The target was an outer membrane protein beta-barrel domain-containing protein from Capnocytophaga.

Target sequence: MKKVLLAVFALLFTHLALAQKGIYYNDNLSFGSNFVSGEKAMSEINLDMGIGYSFSEKFRLGLILELGHSSFRDELLYKAQTFTSGIGLSGSFRFYTNEKISLRSETHFVMGSPTRERYSDWFFMRCGTEVQLFSSLSILHAHPYIALGTKVIGGSYEKNKITIERTYLQPYLSIGIIRKF

Starting minibinder sequence: FIELLKKFINVLEKLFRAGKKVFRRRKKRREDGDEDGDEDLKEDIKELIELFIELIKLYIEIVKAAGA

Modelled complex:
Amino acid sequence: MKKVLLAVFALLFTHLALAQKGIYYNDNLSFGSNFVSGEKAMSEINLDMGIGYSFSEKFRLGLILELGHSSFRDELLYKAQTFTSGIGLSGSFRFYTNEKISLRSETHFVMGSPTRERYSDWFFMRCGTEVQLFSSLSILHAHPYIALGTKVIGGSYEKNKITIERTYLQPYLSIGIIRKF
Amino acid sequence: FIELLKKFINVLEKLFRAGKKVFRRRKKRREDGDEDGDEDLKEDIKELIELFIELIKLYIEIVKAAGA
Repeated sequence: MKKVLLAVFALLFTHLALAQKGIYYNDNLSFGSNFVSGEKAMSEINLDMGIGYSFSEKFRLGLILELGHSSFRDELLYKAQTFTSGIGLSGSFRFYTNEKISLRSETHFVMGSPTRERYSDWFFMRCGTEVQLFSSLSILHAHPYIALGTKVIGGSYEKNKITIERTYLQPYLSIGIIRKF
Repeated sequence: FIELLKKFINVLEKLFRAGKKVFRRRKKRREDGDEDGDEDLKEDIKELIELFIELIKLYIEIVKAAGA
């Protein structure tokens, strides 16, 4: 436990140490559930830690490390709960701004898998898009936001000639912080 | 504009298939210790990277078409 906390703290500290013109950091915590029962039920909490480059005030591209916890149905339709990890890409575009607020569309793509051995034959691909609401508030070059989005998740299980593929559609809410320098 | 979105979804589906191949080959390589599979894995990773590049290009085109 302490080693995990130290790793998270070191990653956050690294974000501060690497601040440069044009580079941005994005930490995003999301909560999603697709509100169905049975085979397609899925709920998740995900922490996305991103770094990228602002090509303009409007347009950003970046890389993501995603750590999360997923609740879904396994290959036998029993409840499964597992931590997950993945890597991905993000792009975002500011489409509205005024004195008080701005709105940004973010789209991300993450590939990952469960970390528990019991579920290690599962592979997940997540593609989400969200609208981020920013205020004019800035604290130490940090710009917090709240967002609403939806995610399409492809899940695949394959073992011993048994193949299962599922598609999940999951609305989600997120809060996050972007630091620009 | 609608054609760009259809292409984006098509590339996403291709990415899912390519990602599965890389995932399965890495898992099999780890279990079997098969060095001959390394060239196949490199080819699968190449395909995955090419699809990522295509996805980024399409995203940029979609953003441009939206008046960004």

All structures and binding effects were computed rather than measured.

## Mutant 1: F23H, R24F

In the F23H/R24F mutant, the predicted interaction with the target was essentially preserved. In binder helix 1, F23 had rested against target S113, W122 and F123. Histidine kept the F123 contact and formed hydrogen bonds to S113 and the backbone of S120 and W122. R24F traded a salt bridge with target E158 for packing against D121, F123 and E158. The new contacts may have offset those lost. The starting sequence remained the working design.

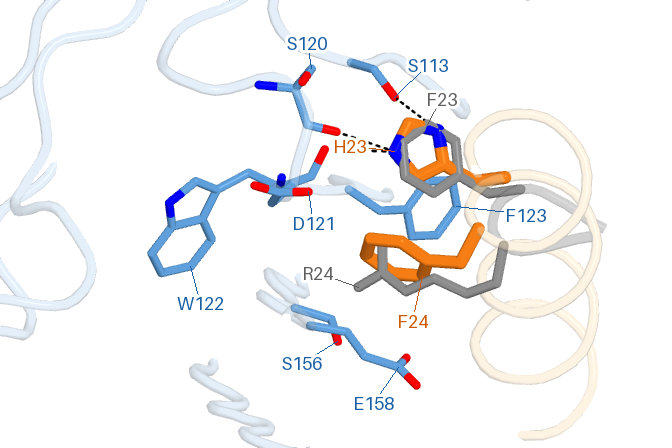
F23H and R24F near target S113, W122, F123 and E158, with old side chains gray, new ones orange and target residues blue. In every panel, a dashed line is a polar contact in that particular model; the discussion ignores those that don't recur across predictions.

## Mutant 2: L48Y, F52M, A68V

With L48Y, F52M and A68V, predicted recognition of the target was far poorer than in the working design. L48 and F52 in binder helix 2 had shared target M111, F52 also reached L89 and F109, and the terminal A68 touched F93. A bulkier, more polar tyrosine may have disturbed this hydrophobic patch, but the mutant could not be placed reliably, leaving the cause unresolved.

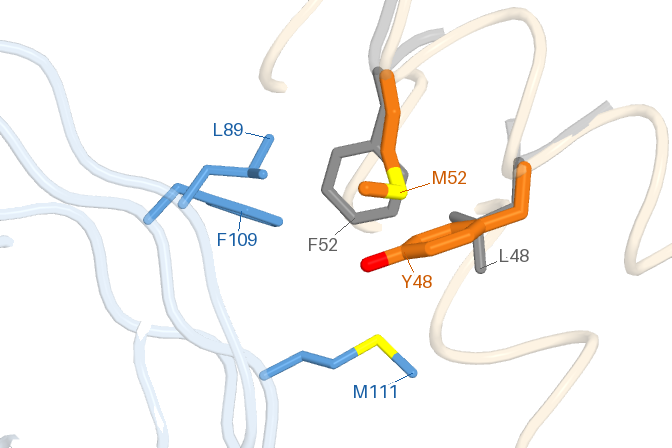
F52M and L48Y beside target L89, F109 and M111.

## Mutant 3: L12A, L55Y, Y59D

Within the binder, L12A, L55Y and Y59D together sharply decreased the predicted affinity. Binder L12 and L55 had flanked target F109. Y59 had lain against target F59, L61 and G91, hydrogen-bonding to the backbone of G91 and S92. No dependable complex emerged, although placing a short, charged aspartate on that nonpolar surface was one plausible cost.

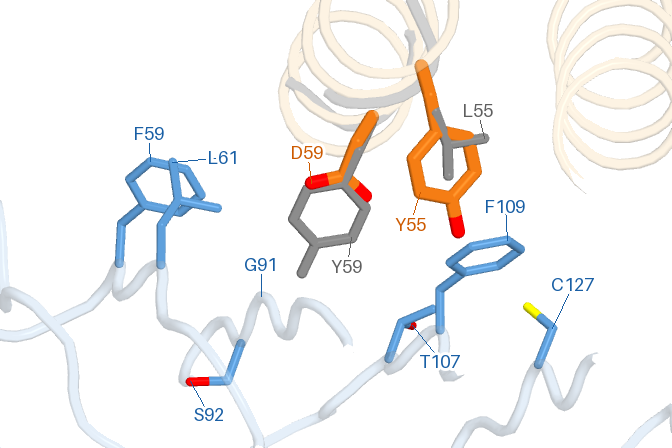
Y59D and L55Y laid onto the earlier design's pose, near target F59, L61, G91 and F109.

## Mutant 4: R24F, A66I

In the R24F/A66I mutant, the modelled interaction was about as strong as before. Binder F24 spread across target D121, F123, S156, Y157 and E158, replacing the salt bridge. Near the end of helix 2, I66 reached target F93, whereas alanine had made no lasting contact. The added packing brought no clear benefit, and neither substitution was kept.

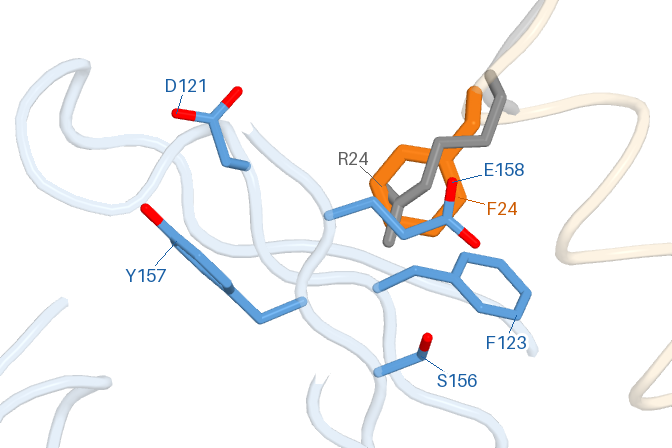
R24F beside target D121, F123, S156, Y157 and E158.

## Mutant 5: L12M, Y59L

For L12M/Y59L, computed recognition fell far below that of the working design, and the binding mode was uncertain. Binder L12 had contacted target F109 and C127. Leucine at binder position 59 remained hydrophobic but lacked tyrosine's ring and hydroxyl. As with Y59D, their loss may have mattered, though L12 was altered in both mutants.

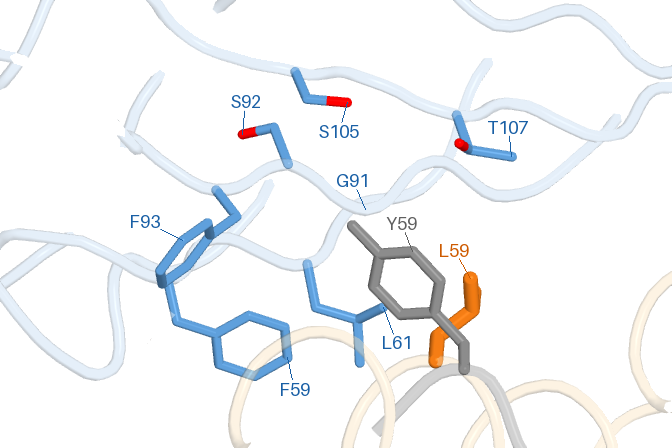
Y59L near target F59, L61, G91 and S92.

## Mutant 6: F16A, I60Y

The F16A and I60Y pair greatly lowered the binder's expected affinity. Binder F16 had covered target F123, M125, G154, G155 and S156, while I60 only grazed target F59. Glycines leave room on a strand surface for a flat ring, which alanine probably could not fill. Without a reliable model, an effect of I60Y could not be excluded.

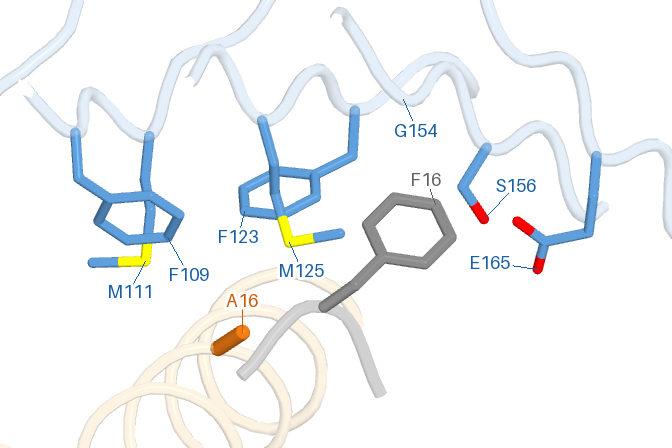
F16A near target F123, M125, G154 and S156.

## Mutant 7: L12Y, F23V, K27R

In the L12Y/F23V/K27R mutant, the predicted interaction was severely weakened, with no well-defined complex. Tyrosine added bulk where binder L12 had met target F109, and valine removed the ring that had met W122 and F123. Binder K27 had formed a hydrogen bond to target S120 and a salt bridge with D121. Arginine kept the charge but changed its geometry. Any of the three could have contributed.

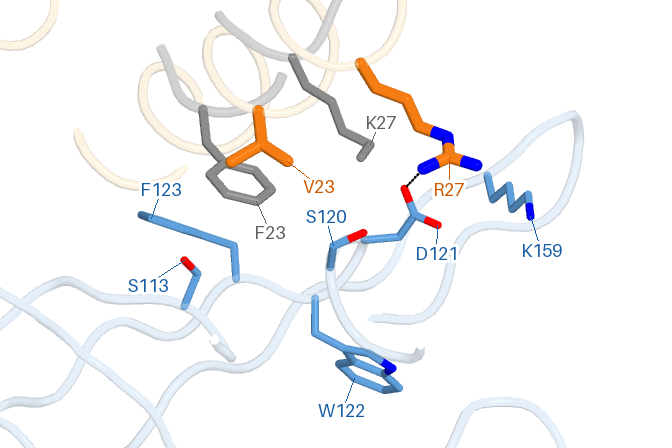
F23V and K27R near target S120, D121, W122 and F123.

## Mutant 8: F16L, G19N, A68Q

With F16L, G19N and A68Q, recognition was predicted to be much poorer than in the working design. Leucine removed the binder's ring from target F123 and M125, and glutamine put a polar group near F93. Binder G19 had only brushed target M111 and F123, so asparagine may have crowded a close approach of helix 1. The mutant's placement was too uncertain to tell.

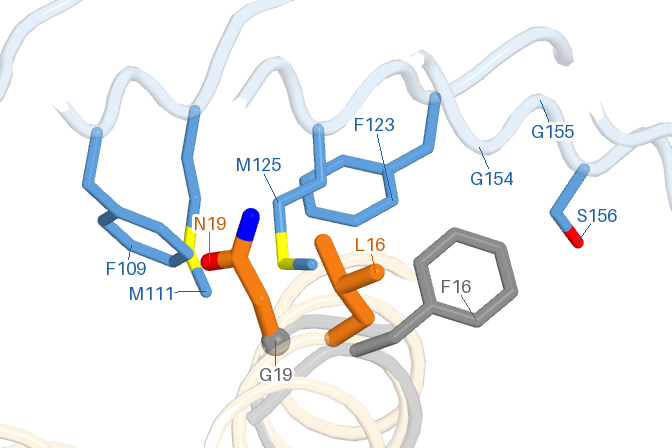
F16L and G19N laid onto the earlier design's pose, near target M111, F123 and M125.

## Mutant 9: G19M, L55W

Together, G19M and L55W caused a large drop in computed affinity and left no trustworthy pose. Both enlarged binder side chains, one facing target M111 and F123 and the other F109. Overpacking was a plausible explanation, consistent with the mutants carrying G19N and L55Y.

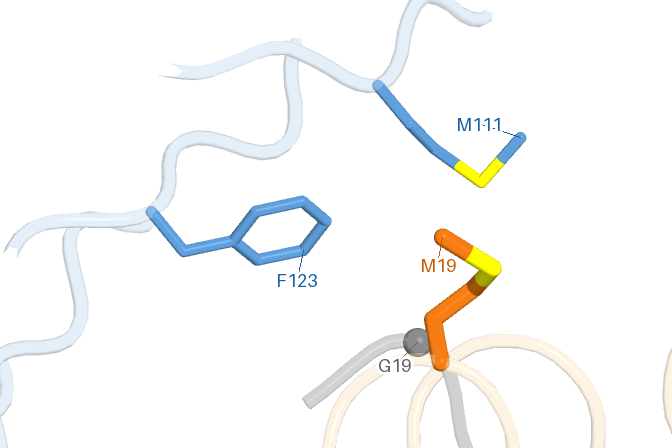
G19M beside target M111 and F123.

## Mutant 10: F16E, R24Y, L48I

In the F16E/R24Y/L48I mutant, the modelled interaction was greatly weakened, and the binder had no clear position. R24Y removed the salt bridge to target E158, and L48I reshaped the side chain facing M111. Since a ring had been tolerated at binder position 24, F16E was a likelier cause, as it put a negative charge against target F123 and M125 and near E165.

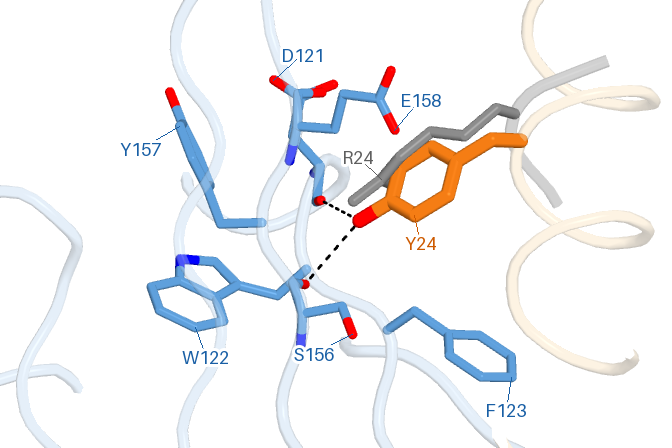
R24Y near target D121, F123, Y157 and E158.

## Mutant 11: F16Y, F52L, I56V

For F16Y/F52L/I56V, predicted recognition was improved over the working design. Binder Y16 retained ring contacts with target F123, M125 and G154 and added hydrogen bonds to E165 and the G155 backbone. In helix 2, L52 kept target L89 and F109 but lost M111, and V56 only skimmed L61 and L89, where isoleucine had pressed against L89. The hydroxyl offered a plausible source of the gain, though it was not tested alone. This mutant became the working design.

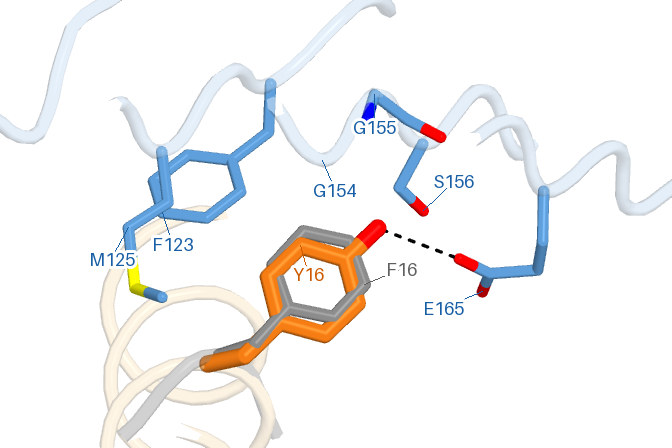
F16Y beside target F123, M125, G155 and E165.

## Mutant 12: L15Q, G19L, K20P

Within binder helix 1, L15Q, G19L and K20P sharply reduced the expected affinity. L15 had lain against target F109, while K20 had contacted F123 and S156 and paired with E165. No reliable complex was obtained. Proline removed the charge and may have kinked the helix, glutamine made a hydrophobic contact polar, and leucine again added bulk at position 19.

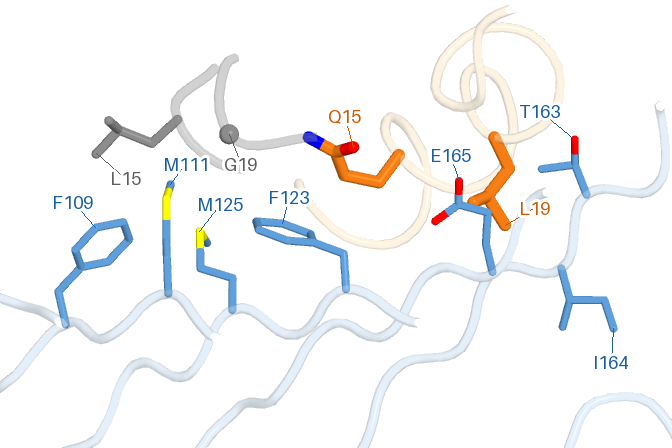
L15Q and G19L laid onto the earlier design's pose, near target F109, M111 and F123.

## Mutant 13: F23L, K27R

In the F23L/K27R mutant, the predicted interaction was much weaker and its geometry unresolved. Binder F23 had contacted target S113, W122 and F123, with K27 engaging S120 and D121. Histidine had been tolerated at position 23, suggesting a preference for a flat ring. However, both F23V and F23L came with K27R, so arginine could equally have been responsible.

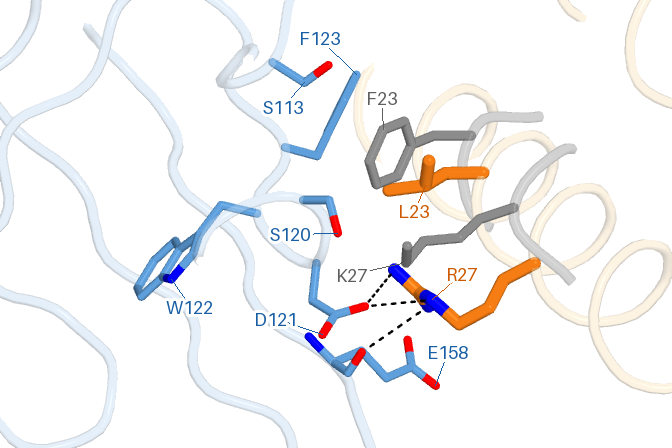
F23L and K27R near target S113, S120, D121, W122 and F123.

## Mutant 14: L55M, G67M

With L55M and G67M, computed recognition surpassed that of the working design. Binder M55 kept leucine's contact with target F109, its flexible chain perhaps fitting where tyrosine and tryptophan might not. G67 had made no persistent contact, whereas M67 lay against target K58 and F93, probably extending the interface at the end of helix 2. The individual contributions were not separated, and both substitutions were carried forward.

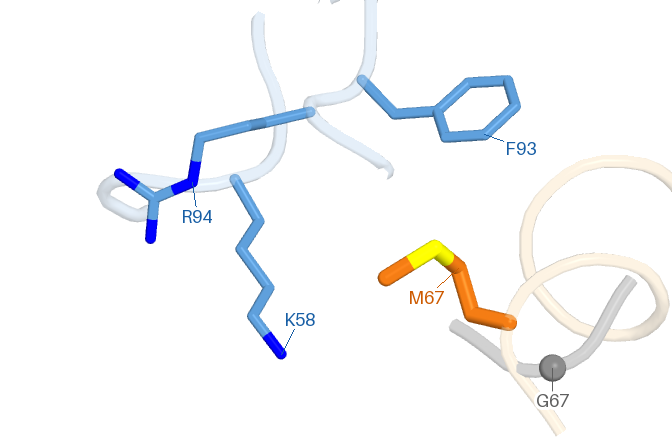
G67M beside target K58, F93 and R94.

## Mutant 15: R24F, K57E, A66I

The R24F, K57E and A66I substitutions did not appreciably alter the predicted affinity. Binder R24 had hydrogen-bonded to target D121 and S156 and formed a salt bridge with E158, whereas F24 lay across F123, S156, Y157 and E158. Binder Y16 switched a hydrogen bond from target E165 to S156. Position 57 stayed clear of the target, and I66 met target F93, as A66 by now did. These exchanges appeared to balance, and none was retained.

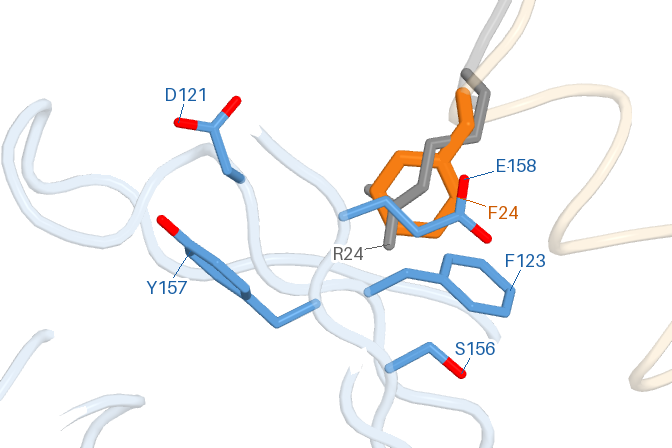
R24F near target D121, F123, S156, Y157 and E158.

## Final design and target preferences

The best design was mutant 14, carrying F16Y, F52L, L55M, I56V and G67M. It was predicted to bind far better than the starting design, with a confidently modelled interface.

Final sequence: FIELLKKFINVLEKLYRAGKKVFRRRKKRREDGDEDGDEDLKEDIKELIELLIEMVKLYIEIVKAAMA

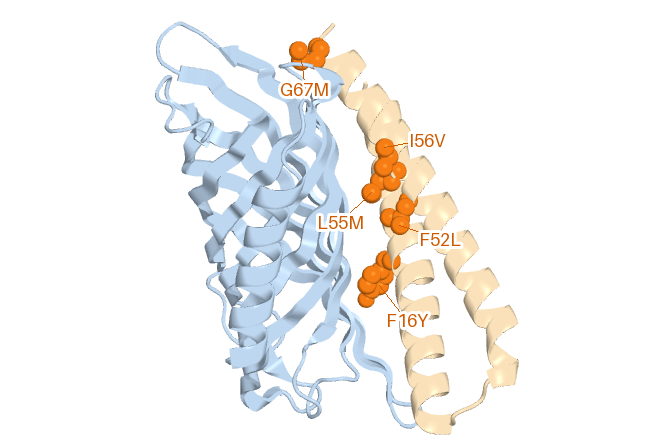
The final complex, with the target pale blue, the binder pale orange and side chains that differ from the start as orange spheres.

The predictions favored two helices covering a largely hydrophobic strand surface, with aromatic residues at binder positions 16 and 59. The best design used tyrosine at both, combining packing with hydrogen bonds near target G155 and G91. Between them, medium-sized nonpolar residues at binder positions 12, 15, 48, 52 and 55 covered target F109 and M111, while V63, A66 and M67 met target F93. Binder position 23 accepted phenylalanine or histidine, and K20 and K27 complemented target E165 and D121. Position 24 accommodated arginine or phenylalanine.

The models argued against removing the rings at binder positions 16, 23 or 59, replacing L12 or G19, placing large aromatics at 55, or introducing proline into helix 1. These cautions remained provisional, because every mutant combined several substitutions.